# Antibody Fv variants against a bacterial DUF433 domain-containing protein

Target, a DUF433 domain-containing protein from Bacteria: MTLLDRITVNPLQCGGRPCIRGMRIRVSDVLDLLGAGVEVDEILSDYPDLEREDIHAALLWASRYVNHPRLSA

Starting Fv, with heavy (H:) and light (L:) chains each numbered sequentially: VH: QVQLVQSGAEVKKPGASVKVSCKAFGYTFDNYLIHWVRQAPGQGLEWVGWILHSFGIKKYAQKFQGRVTMTRDTSISTAYMELSRLRSDDTAVYYCARQEFIGEKNWLAVWGQGTMVTVSS VL: DIQMTQSPSSVSASVGDRVTIACRASQDIGSKLNWYQQRPGKAPQLLIYAADILHSGVPSRFSGSGSGTDFTLTINSLQPEDFATYYCQQYVLGRWTFGGGTKLEIK

A model of the two together, with the target as the first chain:
């Protein structure tokens, strides 16, 4: 499994939003926690099914998402 | 200035619910954890939990799990704490407070004025 | 969870005295400890964060020390406004717990 393979997008799950390995936790949830100053170790303690690589995957996915040029006017 | 302003005192009977509000001024509300801390008369401080947003990013102290619900309405910069199935030992002043941080250092420097909740039969 | 034990539970002192308040954690918390002051009828106010860093605007007569499990708050040359209750608080892994408090009373 490559790092970005940890990010799943399923229209029947999480409302089609990017999530971690089919779990209910979204990429945006991880980003919001980090942005509010919550430590990675606290996140992993609160979500024991998460792995540290999932945090890195969320960051990498978001980085690539925001780096896409917009094609609309 | 950064400020948290809470709703007024409440008197409730055992078995009822109470919902306390905490309105934020002077900062971008969405970016900070809001904590709730209570203090029974003559007693120490007790952490109830925190919320970042309503849709599942929140943490409750185990003692309150199942009885407390925390929500936020970002359109009016307000956090809420609802405590159900009230008992007389829930009588306390309930404070909201904003978590601040630098790196891994965290603290509560901005507190609301407190809301007295009295539970009596 | 991590329990925080403060001692003494109360202390009587005079203006100008030096007072030391202790806080002990049930396990190693590093420097993840804050001190708060609470005056009667008021919300707590932050004094010290990260065990020994004074919050902005706090007088230099307040100091904190310790790491691991044993921490102290020291107040040099007590002033009338220092008669209040003091709480330590830890936040390891976001599981916030407060000490039981130390009430500082005028002698």

All structures and outcomes here come from comparing computationally predicted interfaces, and none is measured.

## Step 1: L:L93H

The L:L93H variant is predicted to bind the target far less tightly than the starting design. L:L93, in CDR-L3, rests against D41 and S45 on a target helix. With histidine there, the complex cannot be placed with confidence, so there are no new contacts to read. A likely interpretation is that this patch suits an aliphatic side chain better than a rigid, polar ring, even though the target residues are themselves polar. The starting Fv remains the working design.

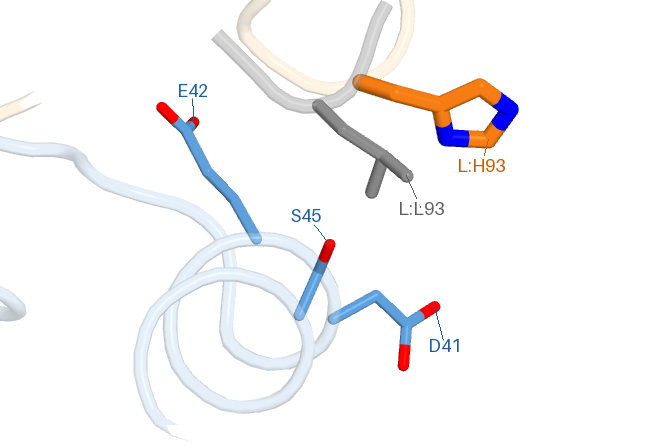
Close-up of L:L93H, with the old side chain in gray, the new one in orange and target D41, E42 and S45 in blue. Only one of the repeated predictions is pictured each time, with dashes for its possible hydrogen bonds; the text goes by what most predictions agree on, which may be fewer bonds.

## Step 2: H:H53F

Under H:H53F, the modelled interface becomes neither stronger nor weaker. H:H53, in CDR-H2, only grazes target R26, D29 and D32, and phenylalanine holds no consistent contact. Nearby, H:N31 gains a hydrogen bond to the backbone of target D32, H:L52 meets target L33, and H:F55 meets target D32. These additions bring no net benefit, and the mutation is not kept.

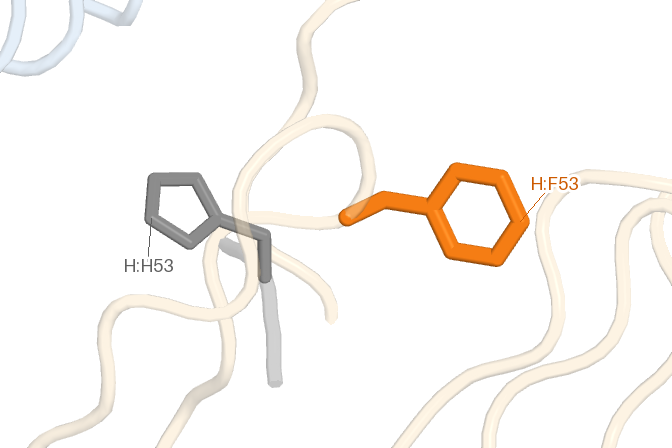
Close-up of H:H53F, with the old binder laid onto the new pose and no target residue near enough to draw.

## Step 3: H:N31F

Relative to the working design, H:N31F leaves the predicted interaction about the same. Both asparagine and phenylalanine at this CDR-H1 position only brush target G35 and A36. A larger hydrophobic side chain generally helps when it finds a surface to bury itself against, and this ring appears to find little. H:N31 stays.

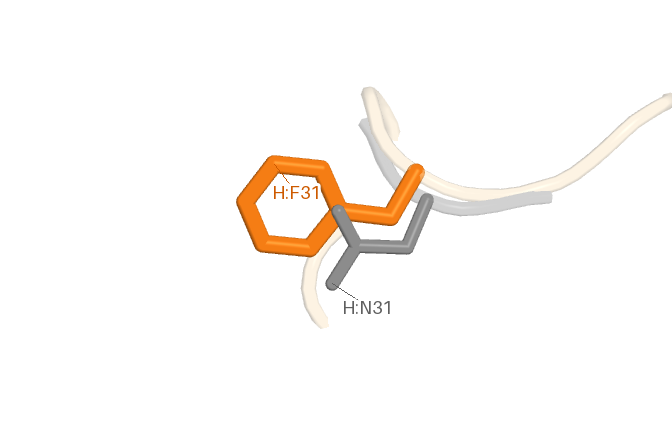
Close-up of H:N31F, with no target residue close enough to be shown.

## Step 4: H:N106Y

Variant H:N106Y gives a large loss in predicted affinity. H:N106, in CDR-H3, has only a glancing contact with G37 in a target loop, yet the tyrosine variant yields no reliable binding pose. Losing so small a contact hardly explains the result. More plausibly, a broad, rigid ring fits poorly beside this loop or disturbs the shape of CDR-H3. The mutation is dropped.

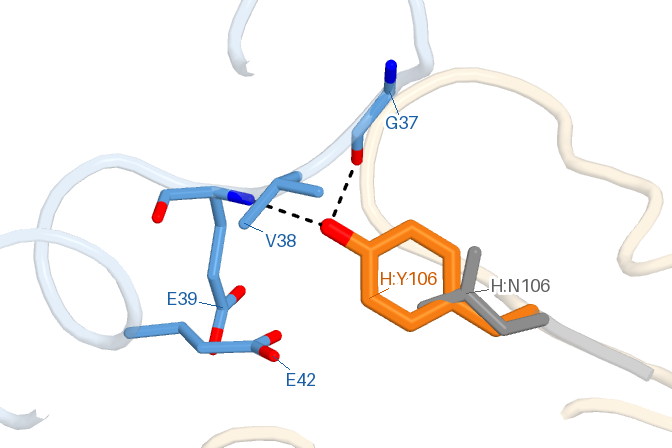
Close-up of H:N106Y with target G37, V38, E39 and E42.

## Step 5: H:F101I

The H:F101I variant is expected to bind much less tightly than the working design. H:F101, in CDR-H3, lies against target A36 and G37, whereas the isoleucine variant has no dependable placement on the target. Alanine and glycine leave the backbone exposed, and a flat aromatic ring can cover such a surface well. The shorter, β-branched isoleucine probably cannot reproduce that fit. H:F101 is retained.

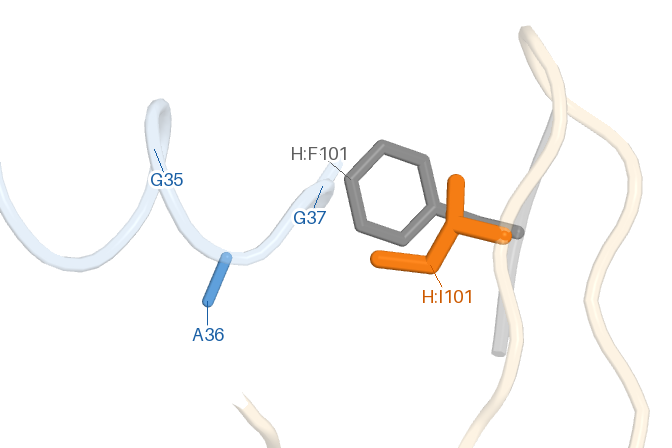
Close-up of H:F101I with target G35, A36 and G37, the variant laid onto the earlier design's pose.

## Step 6: H:F55K

Under H:F55K, the computed interface becomes stronger. Neither side chain at this CDR-H2 position makes a persistent target contact in this comparison, so direct contacts do not explain the gain. CDR-H2 does face acidic target residues, including D29 and D32, and replacing a hydrophobic ring with a positive charge may improve longer-range attraction. H:F55K enters the working design.

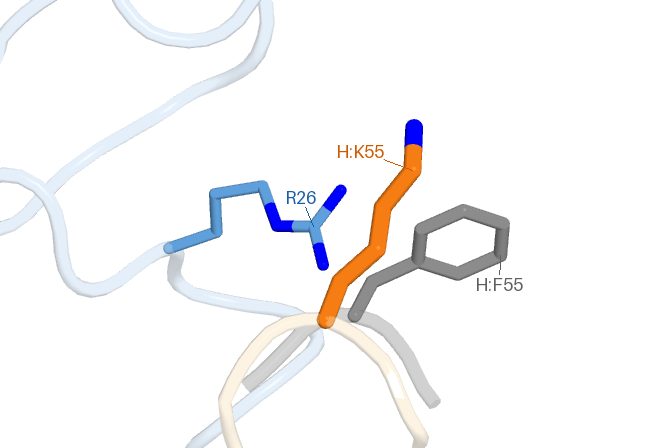
Close-up of H:F55K with target R26.

## Step 7: H:N106K

Relative to the working design, H:N106K makes the predicted interaction stronger. Where asparagine scarcely reaches target G37, lysine hydrogen-bonds to its backbone and lies against target E39. H:K59 also gains packing against target D46.

Lysine is long, slender and flexible, so it can plausibly reach a backbone carbonyl through a space that does not suit tyrosine. Its charge also complements the nearby target E39 and E42. The working design now carries H:F55K and H:N106K.

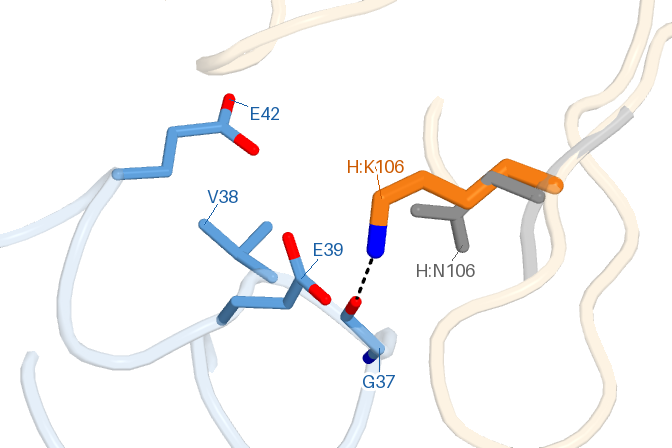
Close-up of H:N106K with target G37, V38, E39 and E42.

## Step 8: L:L93R

Variant L:L93R shows a loss in predicted affinity. The packing of leucine against target D41 and S45 disappears, and arginine manages only a faint contact with target E42. No salt bridge forms despite the acidic surroundings. Together with the histidine result, this suggests that a close nonpolar fit matters more here than complementary charge. L:L93 stays.

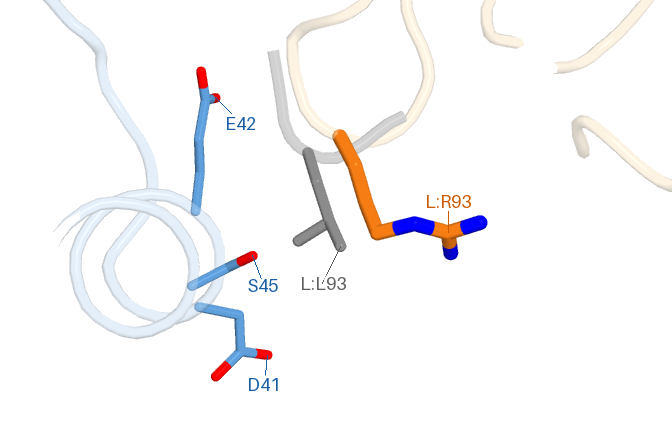
Close-up of L:L93R with target D41, E42 and S45.

## Step 9: L:G94S

The L:G94S variant is predicted to bind far less tightly than the working design. L:G94, in CDR-L3, just skims target E42, while serine hydrogen-bonds to it through both backbone and side chain. Target E42 also gains a salt bridge with H:K106 and packing from L:L93. In exchange, H:K59 loses its salbridge partner E42, and L:L93 comes away from target S45.

New hydrogen bonds evidently do not guarantee a better interface. The displaced contacts may be worth more, or the loop may need a backbone conformation that glycine adopts most easily. The mutation is not carried forward.

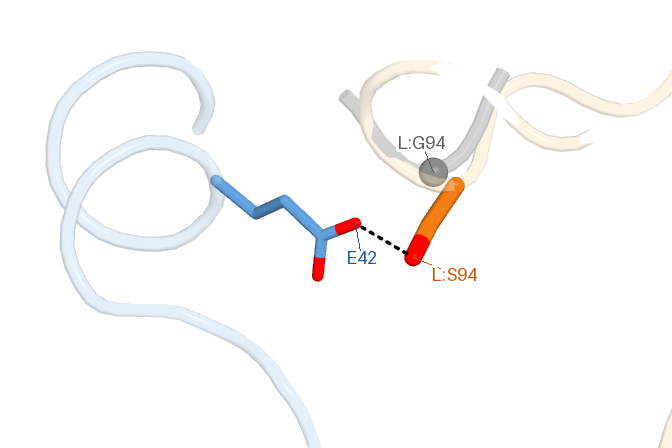
Close-up of L:G94S with target E42.

## Step 10: H:F29Y

Under H:F29Y, the modelled interface becomes stronger. Neither ring at this CDR-H1 position keeps a contact with the target, and the changes appear elsewhere. H:N31 now packs against target D32 and hydrogen-bonds to its backbone, H:W50 settles against target L33, and H:L52 loses its contact with target A36.

Heavy-chain position 29 usually points into the antibody and supports CDR-H1, so the added hydroxyl may act indirectly by shifting the loops. H:F29Y joins H:F55K and H:N106K in the working design.

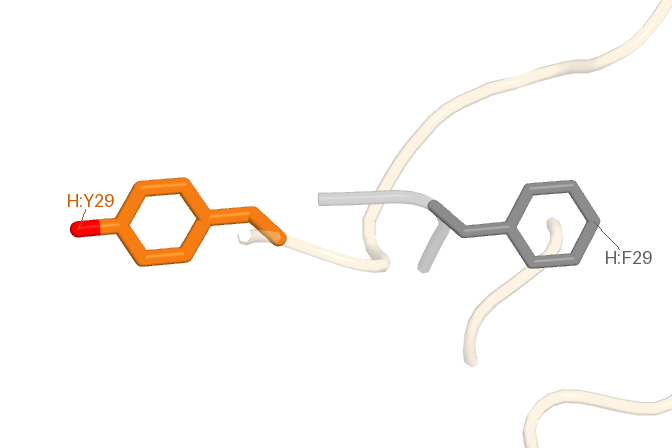
Close-up of H:F29Y, with the old binder laid onto the new pose and no target residue within drawing range.

## Step 11: H:K55D

Relative to the working design, H:K55D makes the computed interaction weaker. In the current model, H:K55 has definite contacts: a salt bridge with target D29, a hydrogen bond to target S28, and packing against S28 and D32, although it sits near the positive target R26. Aspartate keeps only the packing against D32 and brings a negative charge close to both D29 and D32.

Target D32 also loses its packing with H:N31 and its hydrogen bond with H:S54, and H:W50 parts from target V38. Repulsion from the two target aspartates, along with the lost bonds, probably outweighs any relief near R26. H:K55 is kept.

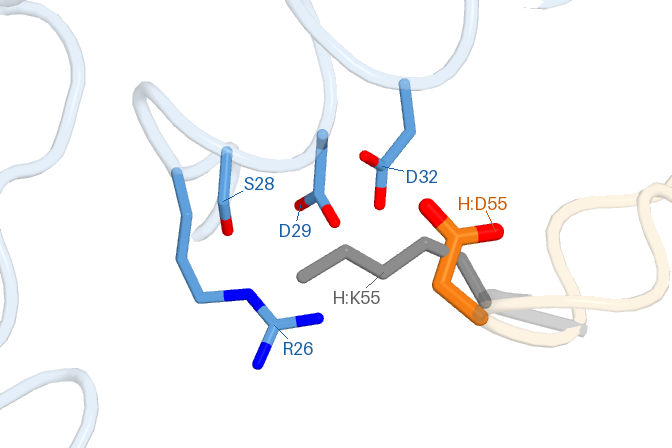
Close-up of H:K55D with target R26, S28, D29 and D32.

## Step 12: H:F101Y

Variant H:F101Y is about level with the working design in predicted affinity. Tyrosine preserves the packing against target A36 and G37 and adds a hydrogen bond to the backbone of target G35. That bond may only repay the cost of removing water from the hydroxyl. Set beside the isoleucine result, this points to the aromatic ring as the useful feature. The working design keeps phenylalanine.

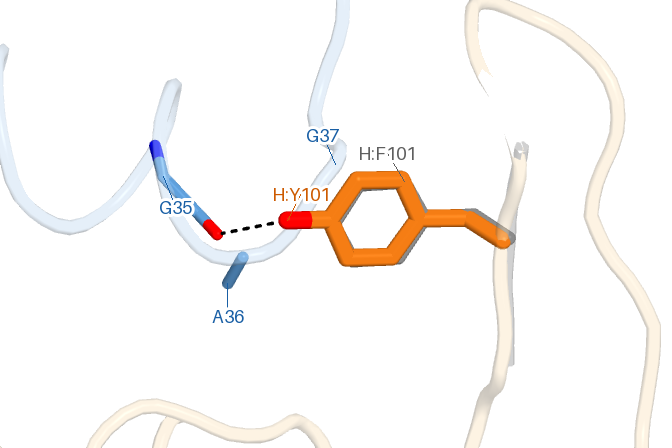
Close-up of H:F101Y with target G35, A36 and G37.

## Step 13: H:E104N

The H:E104N variant is expected to bind about as well as the working design. H:E104, in CDR-H3, lies against target E39, placing two negative charges together. Asparagine keeps the packing without the like charge, and H:K106 gains a salt bridge with target E39, while H:W50 loses contact with target V38. These changes may cancel, or solvent may already screen much of the repulsion. The mutation is not adopted.

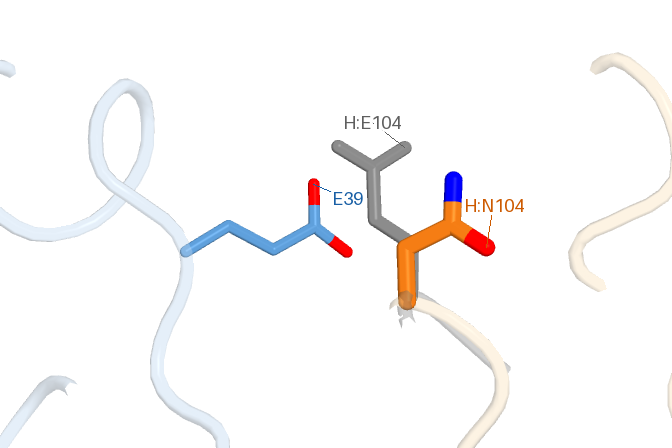
Close-up of H:E104N with target E39.

## Step 14: H:E104Y

Under H:E104Y, the predicted interface is neither stronger nor weaker. Tyrosine also rests against target E39 without the like charge, and H:W50 again loses target V38. Since acidic, small polar and aromatic side chains fare alike, this position appears tolerant. H:E104 stays.

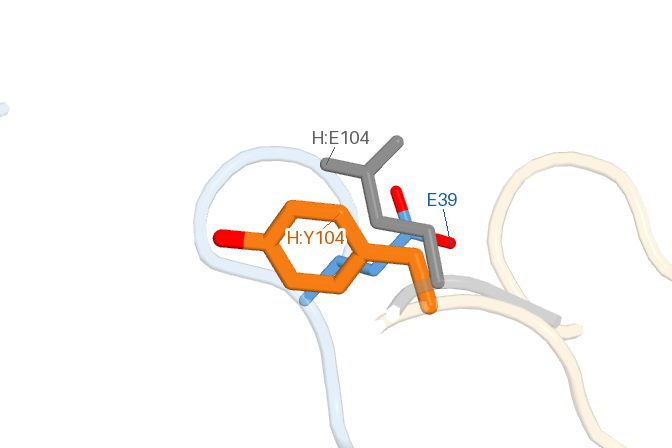
Close-up of H:E104Y with target E39.

## Step 15: L:G94N

Relative to the working design, L:G94N makes the modelled interaction weaker. Asparagine packs against target E42, which glycine hardly reaches, and L:L93 gains contact with E42 too. Across the interface, H:W50 loses target L33 and V38, and H:K59 no longer packs against target D46.

Both replacements for this glycine add local contacts while disrupting others. Size alone is an unlikely cause, since the smaller serine gives the larger loss in its own comparison, and a change in loop shape could account for both. L:G94 is retained.

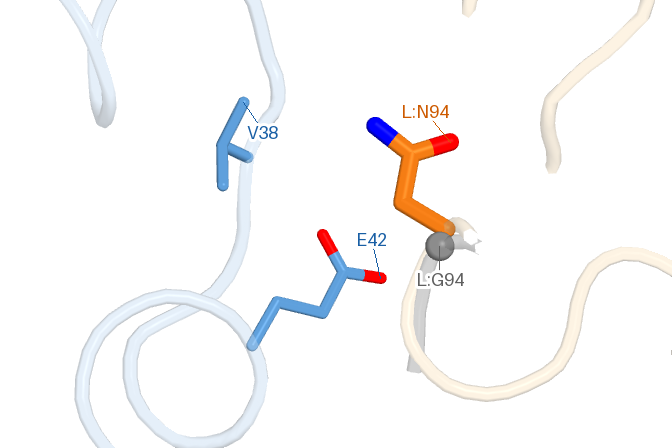
Close-up of L:G94N with target V38 and E42.

## The design with H:F29Y, H:F55K and H:N106K

The best design overall carries these three mutations and is predicted to bind far more tightly than the starting Fv.

Its sequence: VH: QVQLVQSGAEVKKPGASVKVSCKAFGYTYDNYLIHWVRQAPGQGLEWVGWILHSKGIKKYAQKFQGRVTMTRDTSISTAYMELSRLRSDDTAVYYCARQEFIGEKKWLAVWGQGTMVTVSS VL: DIQMTQSPSSVSASVGDRVTIACRASQDIGSKLNWYQQRPGKAPQLLIYAADILHSGVPSRFSGSGSGTDFTLTINSLQPEDFATYYCQQYVLGRWTFGGGTKLEIK

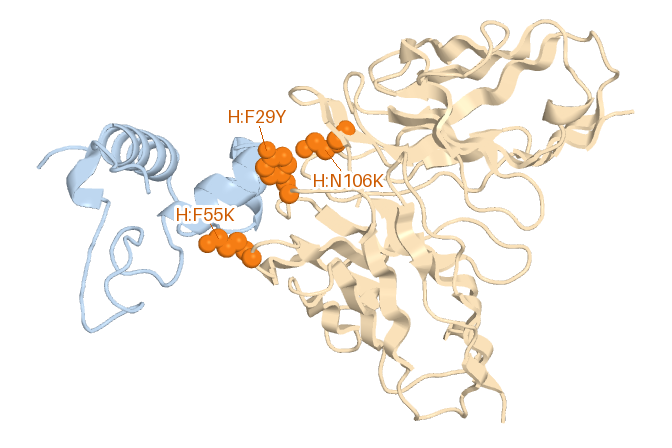
The whole final complex, with the target in pale blue, the binder in pale orange and the side chains of H:F29Y, H:F55K and H:N106K as orange spheres.

## What the predictions favor against this target

The site is largely acidic, and the predictions favor lysines placed where they can reach its carboxylates. In the final model, H:K55 pairs with target D29, H:K59 with E42 and D46, and L:K32 with E39. H:K106 pairs with target E42 and also bonds to the backbone of G37.

Between these charges, the target's uncharged stretch from L33 to V38 takes hydrophobic side chains. An aromatic ring at H:101, either phenylalanine or tyrosine, is favored over target A36 and G37. H:L33, H:W50, H:L52 and H:I57 supply further packing, although their roles, like those of H:K59 and L:K32, rest on modelled contacts alone. The predictions also prefer leucine at L:93 against target D41 and S45, along with glycine at L:94 and tyrosine at H:29, both probably for loop shape.

They disfavor aspartate at H:55, tyrosine at H:106, isoleucine at H:101, histidine or arginine at L:93, and serine or asparagine at L:94. The substitutions tried at H:31, H:53 and H:104 make little difference. An added charge or hydrogen bond is most likely to improve predicted binding when it leaves the surrounding packing and salt bridges intact.